Design review of an antibody Fv against a Pseudomonadota host attachment protein

Target, host attachment protein from Pseudomonadota: MTIIYPHTALIGVADGGGAKFFRNPGQGGSLALQAEGDFQPAHGACNSPAGHRPPGEPSKETQEAAFAKQLANELYRRAHIADFAALVLIADPQTLGQIRPSLHKEVQSRMISEHAKTLIKASIKDIERSLS

Starting Fv, numbered sequentially along each chain: VH: QVQLQQSGAELVKPGASVKLSCTPSGFTIRDGSVQWVKQRPEQGLEWIGRIDPLQGIIKYDPKFQGKATITADTSSNTAYLQLSSLTSEDTAVYYCASRVRISSDSKLSLYWGQGTTVTVSS VL: DIEMTQSPSSLGVSVGEKVTMSCKSSQNLYDGNNDPYFLAWYQQKPGQSPKLLIYWVSDRFSGVPDRFTGTGSGTDFTLTISSVKAEDLAVYYCQQSNYDSSTFGAGTKLELK

Computed backbone of the complex, before any changes:
């Protein structure tokens, strides 16, 4: 089955600690992704080794859940102002499982596909092949 | 130039219906979110509802359920507001407004139509 | 079913004066998960369509002068004009929006003394 990617579709590639955004300019419907930038929360602001260690220091899973929520909130901000009409998410199954429950329904309504793949370090060409 | 063009003024009788149009130039109605806003003479703005044509989402303020019908026709590139069972309280200017991203390198834009005056007279 | 209350309803000012106007919501616009609610400010001059000034509580729309500043959180939001110009005479509306609905305040009319 061939997916048609709409004009200015937003492609998000994530793992538990980072995300990269790509955009398809919509030139005739073919996939020709352009990097739009990285979304990285302020890990240093949330991870202060000395003097900021409360009881019950967060586990890796808790830190990944917090990142997933931050990413979901960013997608919501963009969806609300119509920054994208269509969204594709690519992430490993665990990361997708953390992102999905946090997605606002305004984002969910714009999602055209999910891909359970680890591509955060992949080249643009590999990402394009994975979406073909 | 990017703009929203609305249909002309309407003078109508109580009990009739009217259908107002909102047509963008410079972008496709499918790519945006279109809202409708009512403003009675010398009064404030009232949100009627919105349509997101690509997603097929239509939302209304409860006060306008049954009064207003919002649609979009992608083939004519036009959004519509239909008002039914008109009364004097429906006399107002009706605006359409659209949030849309036009290109990969543009920032968000918000466009307002010029407004359509509807006058309901007995 | 969110109500937006603006105050004052009108305000007389002199050119160069600092002006502050308030917009209060009947419900917290930021939910318990810190999901953003969208609060915007509009300017409307007689016979014209509204113009967007501020979105996301505090972000200036393209072309809006630095003298316009939006602040606030929770239920309390403020638009400030640091030094009023004659061209700023208008009615100012706040708007909240979410997935299901949107609500405008009743407006604050800014006029010269």
């Amino acid at each position: 089955m061939t997916i048609i990617y709409p004009h200015t579709a937003l492609i998000g590639v994530a793992d538990g600690g980072g995300a990269k955004f790509f955009r398809n300019p919509g030139q005739g419907g073919s996939l020709a992704l352009q990097a739009e930038g990285d979304f990285q929360p302020a890990h240093g602001a949330c991870n202060s080794p000395a003097g900021h260690r409360p009881p019950g220091e967060p586990s890796k899973e808790t830190q990944e859940a917090a990142f997933a929520k931050q990413l979901a909130n960013e997608l919501y901000r963009r969806a609300h102002i119509a920054d994208f009409a269509a969204l594709v998410l690519i992430a490993d199954p665990q990361t997708l499982g953390q992102i999905r429950p946090s997605l606002h329904k305004e984002v969910q309504s714009r999602m055209i596909s999910e891909h359970a793949k680890t591509l955060i370090k992949a080249s643009i060409k590999d990402i394009e092949r994975s979406l073909s | 130039q990017v703009q929203l063009q609305q249909s002309g003024a309407e003078l109508v009788k109580p009990g009739a219906s009217v259908k107002l149009s909102c047509t963008p130039s410079g972008f496709t109605i499918r790519d945006g979110s279109v809202q409708w806003v009512k403003q009675r003479p010398e009064q404030g703005l009232e949100w009627i509802g919105r349509i997101d044509p690509l997603q097929g989402i239509i939302k209304y303020d409860p006060k306008f359920q049954g009064k207003a019908t919002i649609t979009a026709d992608t083939s004519s590139n036009t959004a519509y507001l239909q008002l039914s069972s008109l009364t004097s309280e429906d006399t107002a200017v009706y605006y359409c407004a659209s949030r849309v991203r036009i290109s990969s390198d543009s920032k968000l834009s918000l466009y307002w139509g010029q407004g359509t005056t509807v006058t309901v007279s007995s | 079913d969110i109500e937006m209350t603006q105050s004052p309803s009108s305000l007389g000012v002199s050119v160069g004066e600092k002006v502050t106007m308030s917009c209060k919501s009947s419900q917290n616009l930021y939910d318990g998960n810190n999901d953003p609610y969208f609060l915007a400010w509009y300017q409307q001059k007689p016979g014209q369509s509204p113009k967007l000034l501020i979105y996301w509580v505090s972000d200036r729309f393209s072309g809006v002068p630095d003298r316009f500043t939006g602040t606030g959180s929770g239920t309390d939001f403020t638009l400030t004009i640091s030094s009023v110009k004659a061209e700023d005479l208008a009615v100012y509306y706040c708007q909240q929006s979410n997935y299901d609905s949107s609500t405008f305040g009743a407006g604050t009319k800014l006029e010269l003394k």

Every structure and every effect on binding described here is a computational prediction, not a measurement.

1. Here VH I57->Y is examined, at a CDR-H2 isoleucine that only grazes target S109. Predicted binding is essentially unaffected, and the starting design remains the parent. The tyrosine rests against S109, but the pose shifts, and VH Q55 loses its hydrogen bond to the target A85 backbone and its contact with target R110. The gain and the losses may cancel.

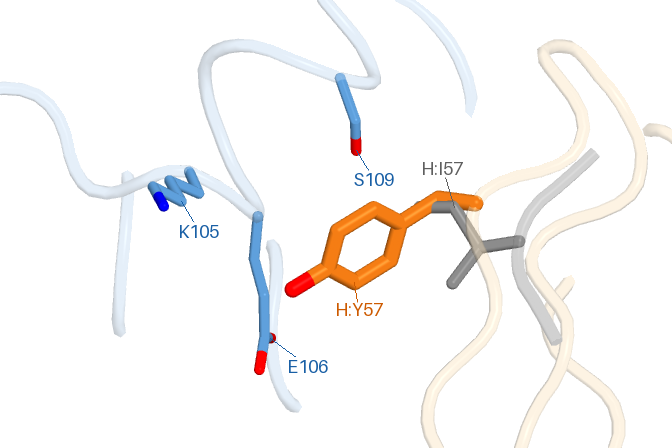
VH I57->Y beside target K105, E106 and S109, with the old side chain gray, the new one orange and target residues blue. Throughout, dashed lines are the polar contacts of just the one model drawn; the text counts only contacts that most of the models share.

2. VL Y99->A removes a CDR-L3 ring that lies against target H104, K105 and E106. The mutant is predicted to bind much as before and is not kept. Alanine retains only the E106 contact, which suggests that the ring contributes little despite the surface it covers.

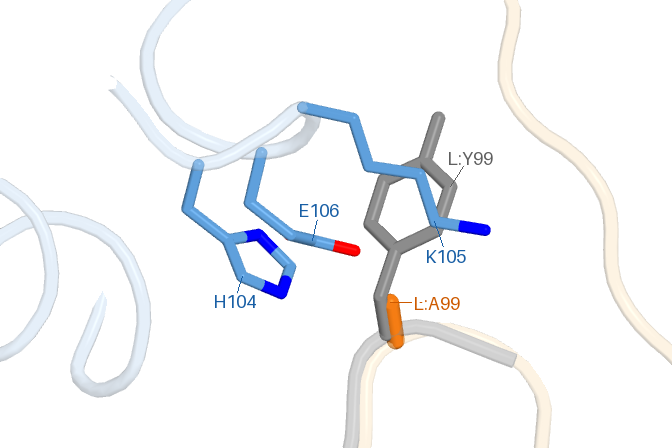
VL Y99->A beside target H104, K105 and E106.

3. VH D31->K + VH I102->Y + VL W56->E alters three loops. In the parent, VH D31 brushes target H7 and A85, VH I102 has no consistent contact, and VL W56 lies against target R77 and I81. The predicted effect on binding is detrimental, so the parent stands. VL E56 forms a salt bridge with R77 but gives up I81, while the new VH residues only skim the target. A salt bridge may be a poor substitute for the broad nonpolar face of tryptophan, though the loss cannot be assigned to any one mutation.

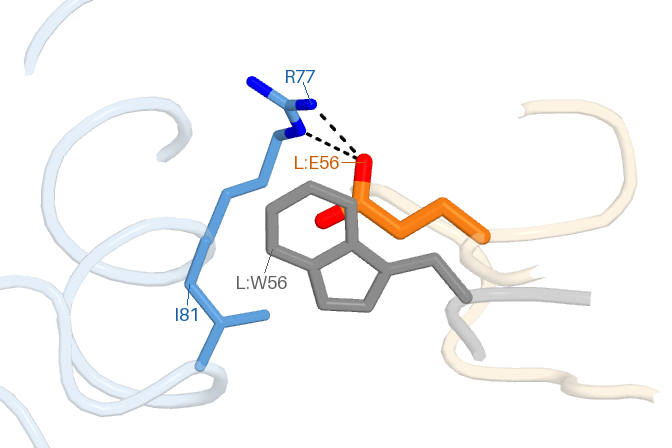
VL W56->E beside target R77 and I81.

4. VH S106->I replaces a CDR-H3 serine that has no stable contact with the target. If it is introduced, binding is expected to improve, and this mutant becomes the parent. The isoleucine settles against target R78, and VH R99 gains packing with target H80. The larger, nonpolar side chain probably reaches the aliphatic part of R78, extending the interface along that helix.

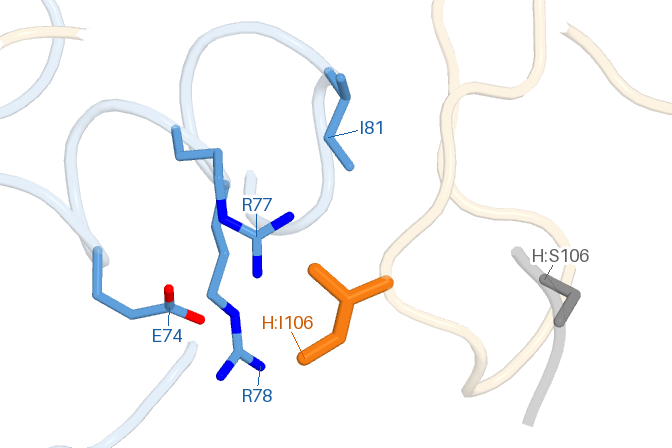
VH S106->I beside target E74, R77, R78 and I81, with the old binder superimposed on the new pose.

5. VH R101->T replaces a CDR-H3 arginine that forms salt bridges with target E36 and D83, lies against target R23 despite their like charges, and shares a backbone hydrogen bond with target A82. Owing to this mutation, the modelled complex weakens greatly, and the parent is retained. Threonine still hydrogen-bonds to A82 and meets target T8 and F84, but the salt bridges are gone. These nearby contacts apparently cannot replace a long, positively charged side chain.

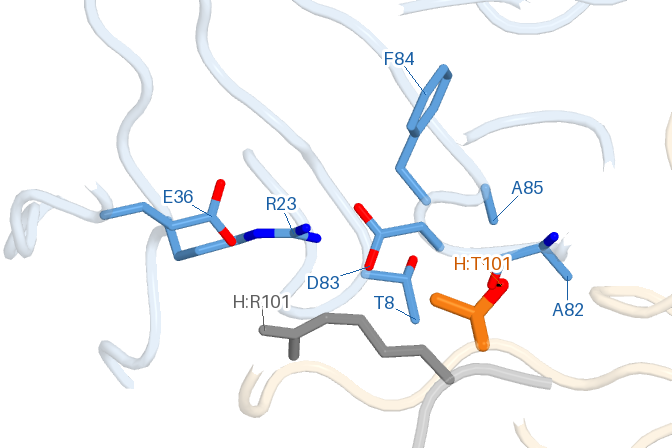
VH R101->T among target T8, R23, E36, A82, D83, F84 and A85.

6. Here VH Q55->Y + VH L108->V + VL D100->E is examined. VH Q55 hydrogen-bonds to the target A85 backbone and touches target R110, VH L108 sits against target I81, and VL D100 forms a salt bridge with target K105. Predicted binding is diminished, and the set is dropped. The new VH residues keep the old contacts and add target S109 and D83, respectively, but VL E100 loses the salt bridge. The pose also shifts: CDR-H3 gains contacts, while VH D31 leaves target T8, VH L54 leaves A85, and VH R99 loses a hydrogen bond to target H80. Either the broken charge pair or the shift could be responsible.

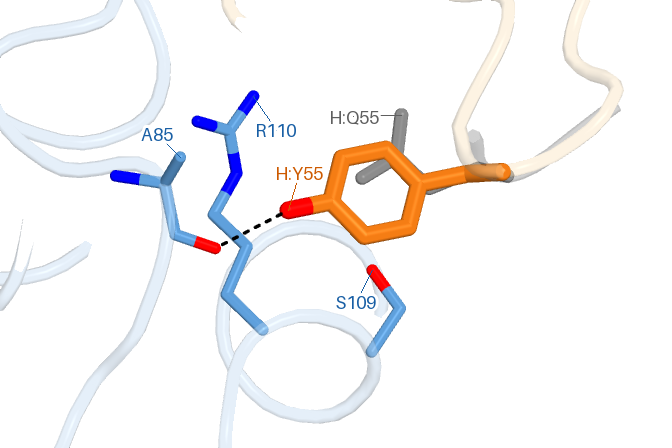
VH Q55->Y beside target A85, S109 and R110, with the old binder superimposed on the new pose.

7. VH D105->E lengthens a CDR-H3 acid in marginal contact with target D83. The Fv is predicted to bind as before, and the parent is unchanged. Glutamate is just as peripheral, so the same charge with a little more reach seems to offer nothing new.

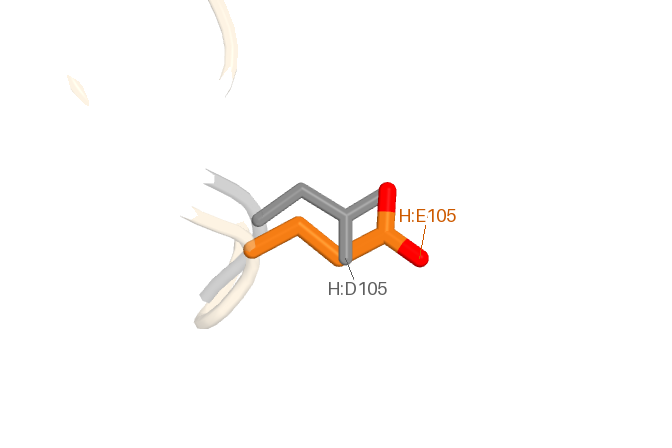
VH D105->E, with no target residue near enough to be drawn.

8. VH D52->L replaces a CDR-H2 aspartate that scarcely reaches target R110. The computed effect on binding is favorable, and the mutation joins VH S106->I in the parent. Leucine fits against R110. The benefit may come from that nonpolar contact, from removing an acid near target E106, or from both.

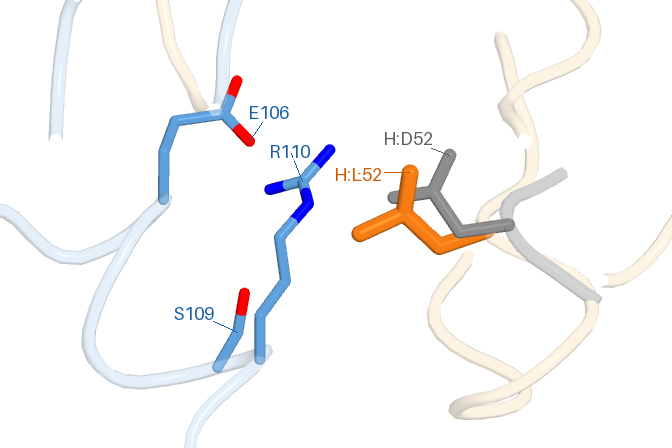
VH D52->L beside target E106, S109 and R110.

9. VH R101->T recurs in the new parent, where the arginine contacts target R23, bonds to the target A82 backbone and forms a salt bridge with target D83, though not with E36. With threonine introduced, binding is expected to weaken sharply, and the mutant is discarded. Threonine touches target T8 and D83 and hydrogen-bonds to the A82 backbone. Elsewhere, VH I106 gains contact with D83 and VL Y55 with target I81, while VH D31 loses its hydrogen bond to target H7. The missing D83 salt bridge, common to both threonine mutants, is the likeliest cause.

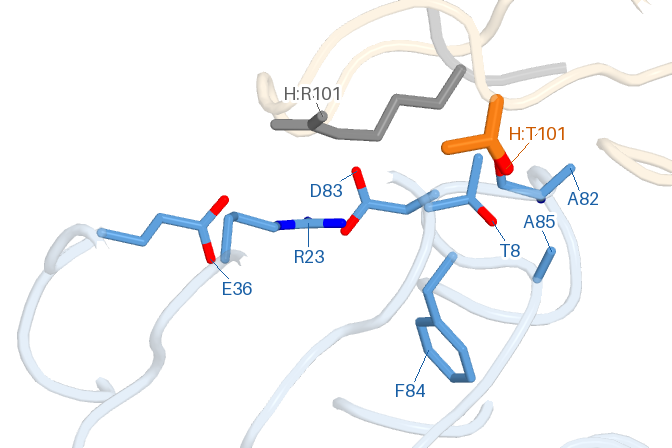
VH R101->T among target T8, R23, E36, A82, D83, F84 and A85.

10. VH R101->Q puts a neutral amide in place of the same arginine, with its contacts to target R23, A82 and D83. The modelled complex weakens greatly as a result, and arginine stays. Glutamine preserves the backbone bond with A82 and still lies against D83, but cannot form a salt bridge. This strengthens the inference that charge matters here, beyond filling the space.

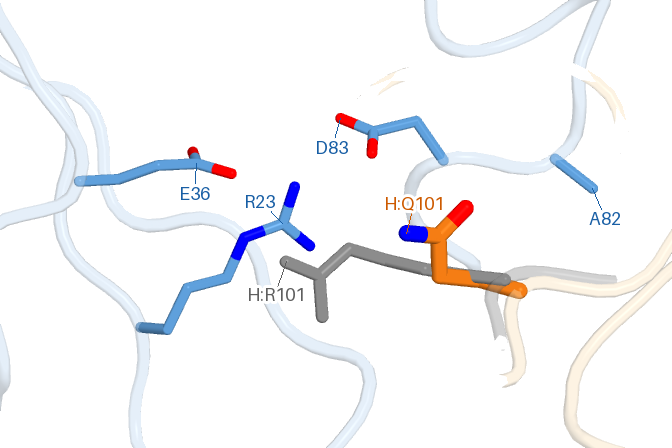
VH R101->Q among target R23, E36, A82 and D83.

11. Here VH R99->K + VH S104->R + VL D35->S is examined. VH R99 rests against target H80 and hydrogen-bonds to its backbone and side chain, while VH S104 and VL D35 only graze target E36 and N73, respectively. Predicted binding is enhanced, and all three mutations pass into the parent. Lysine keeps the hydrogen bonds to H80, and the other new residues remain peripheral. VH K59 gains a salt bridge with target E106, VL P36 meets N73, and VL F38 meets target R77. Meanwhile VH Q55 withdraws from target R110, and VL Y99 from target K105 and E106. The gain may reflect small adjustments across the interface, with no single mutation clearly responsible.

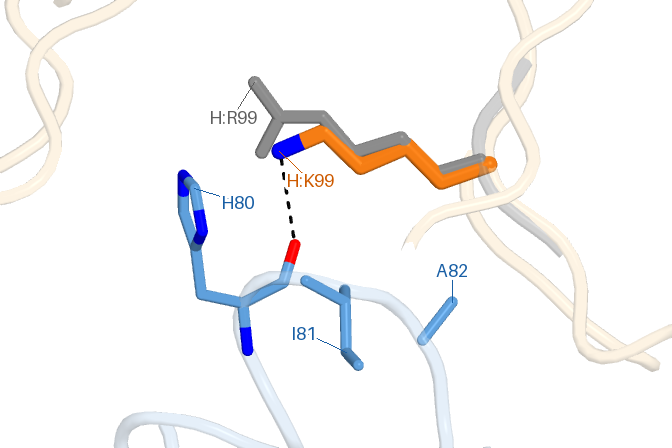
VH R99->K beside target H80, I81 and A82.

12. VH L52->E puts an acid where leucine lies against target R110. The Fv is now predicted to bind less readily, so leucine is kept. Glutamate forms a salt bridge with R110 but comes close to the negative charge of target E106. VH R50 loses its salt bridge to E106 and VH D31 its hydrogen bond to target H7, although VH Q55 and VL Y99 recover their earlier contacts. Since aspartate also fares worse than leucine, an acid here probably disturbs the surrounding charges more than it helps.

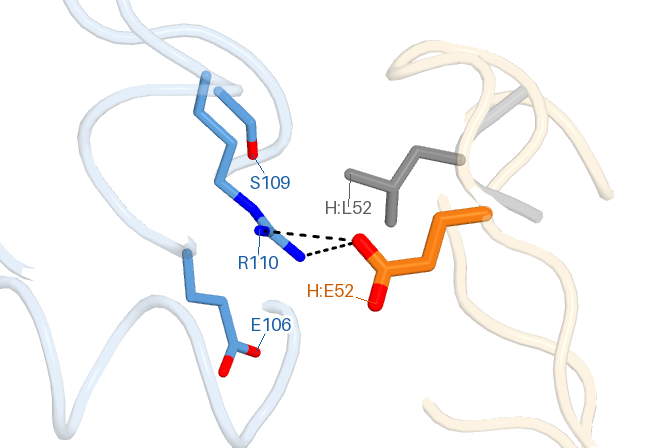
VH L52->E beside target E106, S109 and R110.

13. VH L52->I exchanges the leucine on target R110 for its beta-branched isomer. The predicted effect on binding is neutral, and the parent stays. Isoleucine only brushes target A85 and R110. VH L54 gains contact with target P6, VH Q55 bonds to the R110 backbone, and VH D31 switches its hydrogen bond from target H7 to T8. These neighbors may compensate, or being nonpolar may matter more here than fitting closely against R110.

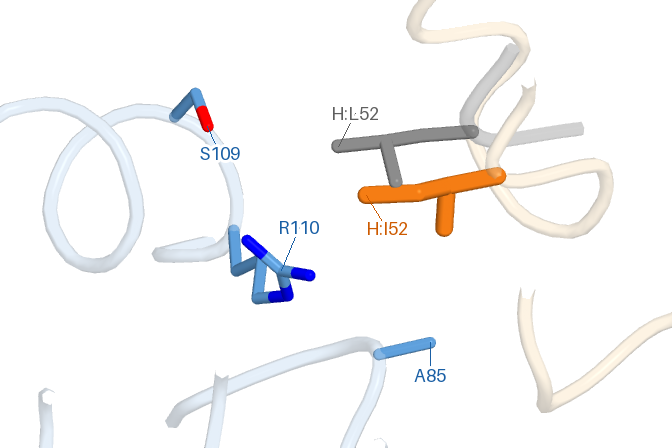
VH L52->I beside target A85, S109 and R110.

14. VH R104->S restores the starting serine where arginine makes only glancing contact with target E36. The modelled complex holds about as well as before, and the parent keeps arginine. Serine is equally marginal at E36. The gain in mutant 11 therefore probably comes from VH R99->K, VL D35->S or both.

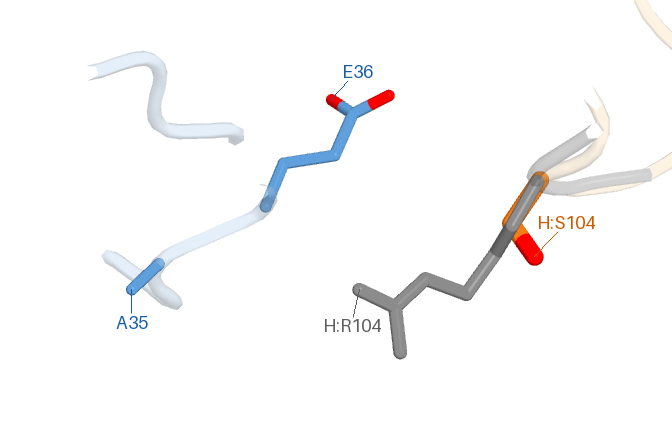
VH R104->S beside target A35 and E36.

15. Here VH K107->N is examined, at a CDR-H3 lysine that just reaches target I81. Predicted binding is essentially unaffected, and the mutation is not carried forward. Asparagine touches I81 just as lightly, suggesting that neither the length nor the charge of lysine is needed.

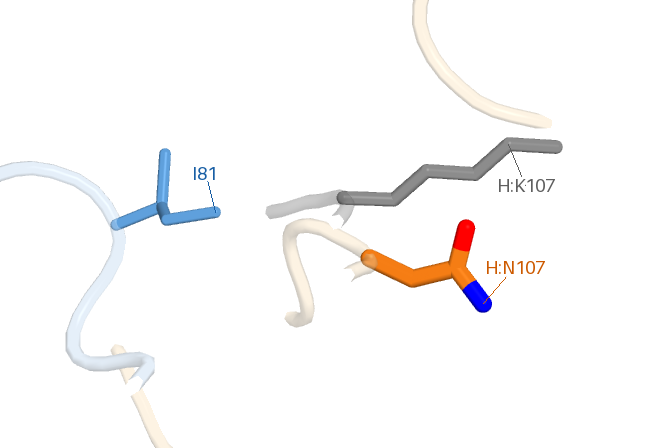
VH K107->N beside target I81.

The best design is mutant 11, which carries VH D52->L + VH R99->K + VH S104->R + VH S106->I + VL D35->S. Its interface is modelled with confidence, and its predicted binding is far better than that of the starting Fv.

Final sequence: VH: QVQLQQSGAELVKPGASVKLSCTPSGFTIRDGSVQWVKQRPEQGLEWIGRILPLQGIIKYDPKFQGKATITADTSSNTAYLQLSSLTSEDTAVYYCASKVRISRDIKLSLYWGQGTTVTVSS VL: DIEMTQSPSSLGVSVGEKVTMSCKSSQNLYDGNNSPYFLAWYQQKPGQSPKLLIYWVSDRFSGVPDRFTGTGSGTDFTLTISSVKAEDLAVYYCQQSNYDSSTFGAGTKLELK

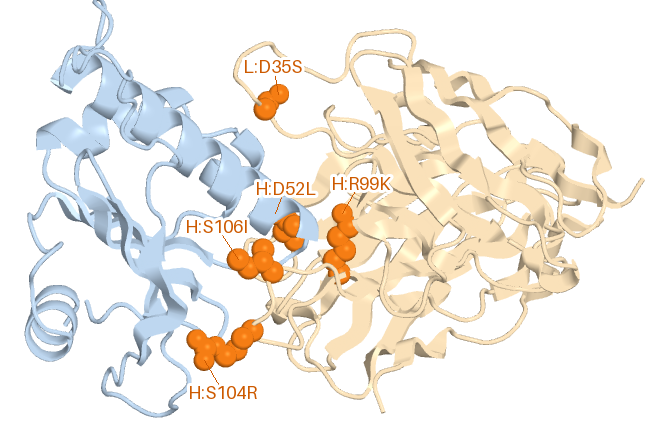
The whole final complex, with the target pale blue, the binder pale orange and side chains that differ from the start as orange spheres.

The predictions most clearly favor arginine at VH 101, paired with target D83 and, in some models, E36. They also favor nonpolar side chains beside target arginines: isoleucine at VH 106 for R78, and leucine or isoleucine at VH 52 for R110. In the best model, VH K99 supplies hydrogen bonds to target H80, while VL P36, F38, Y55 and W56, with VH L108, give aromatic and aliphatic cover to the target helix from N73 to I81. VH L54 and Q55 hold target A85, VH R50 and K59 pair with target E106, and VL D100 pairs with target K105, though none of these supporting residues is tested alone.

The predictions argue against threonine or glutamine at VH 101 and against an acid at VH 52. The combinations that alter VL W56 or VL D100 also lower predicted binding, so those positions deserve caution. The substitutions tried singly at VH 57, 104, 105 and 107 and at VL 99 make little predicted difference.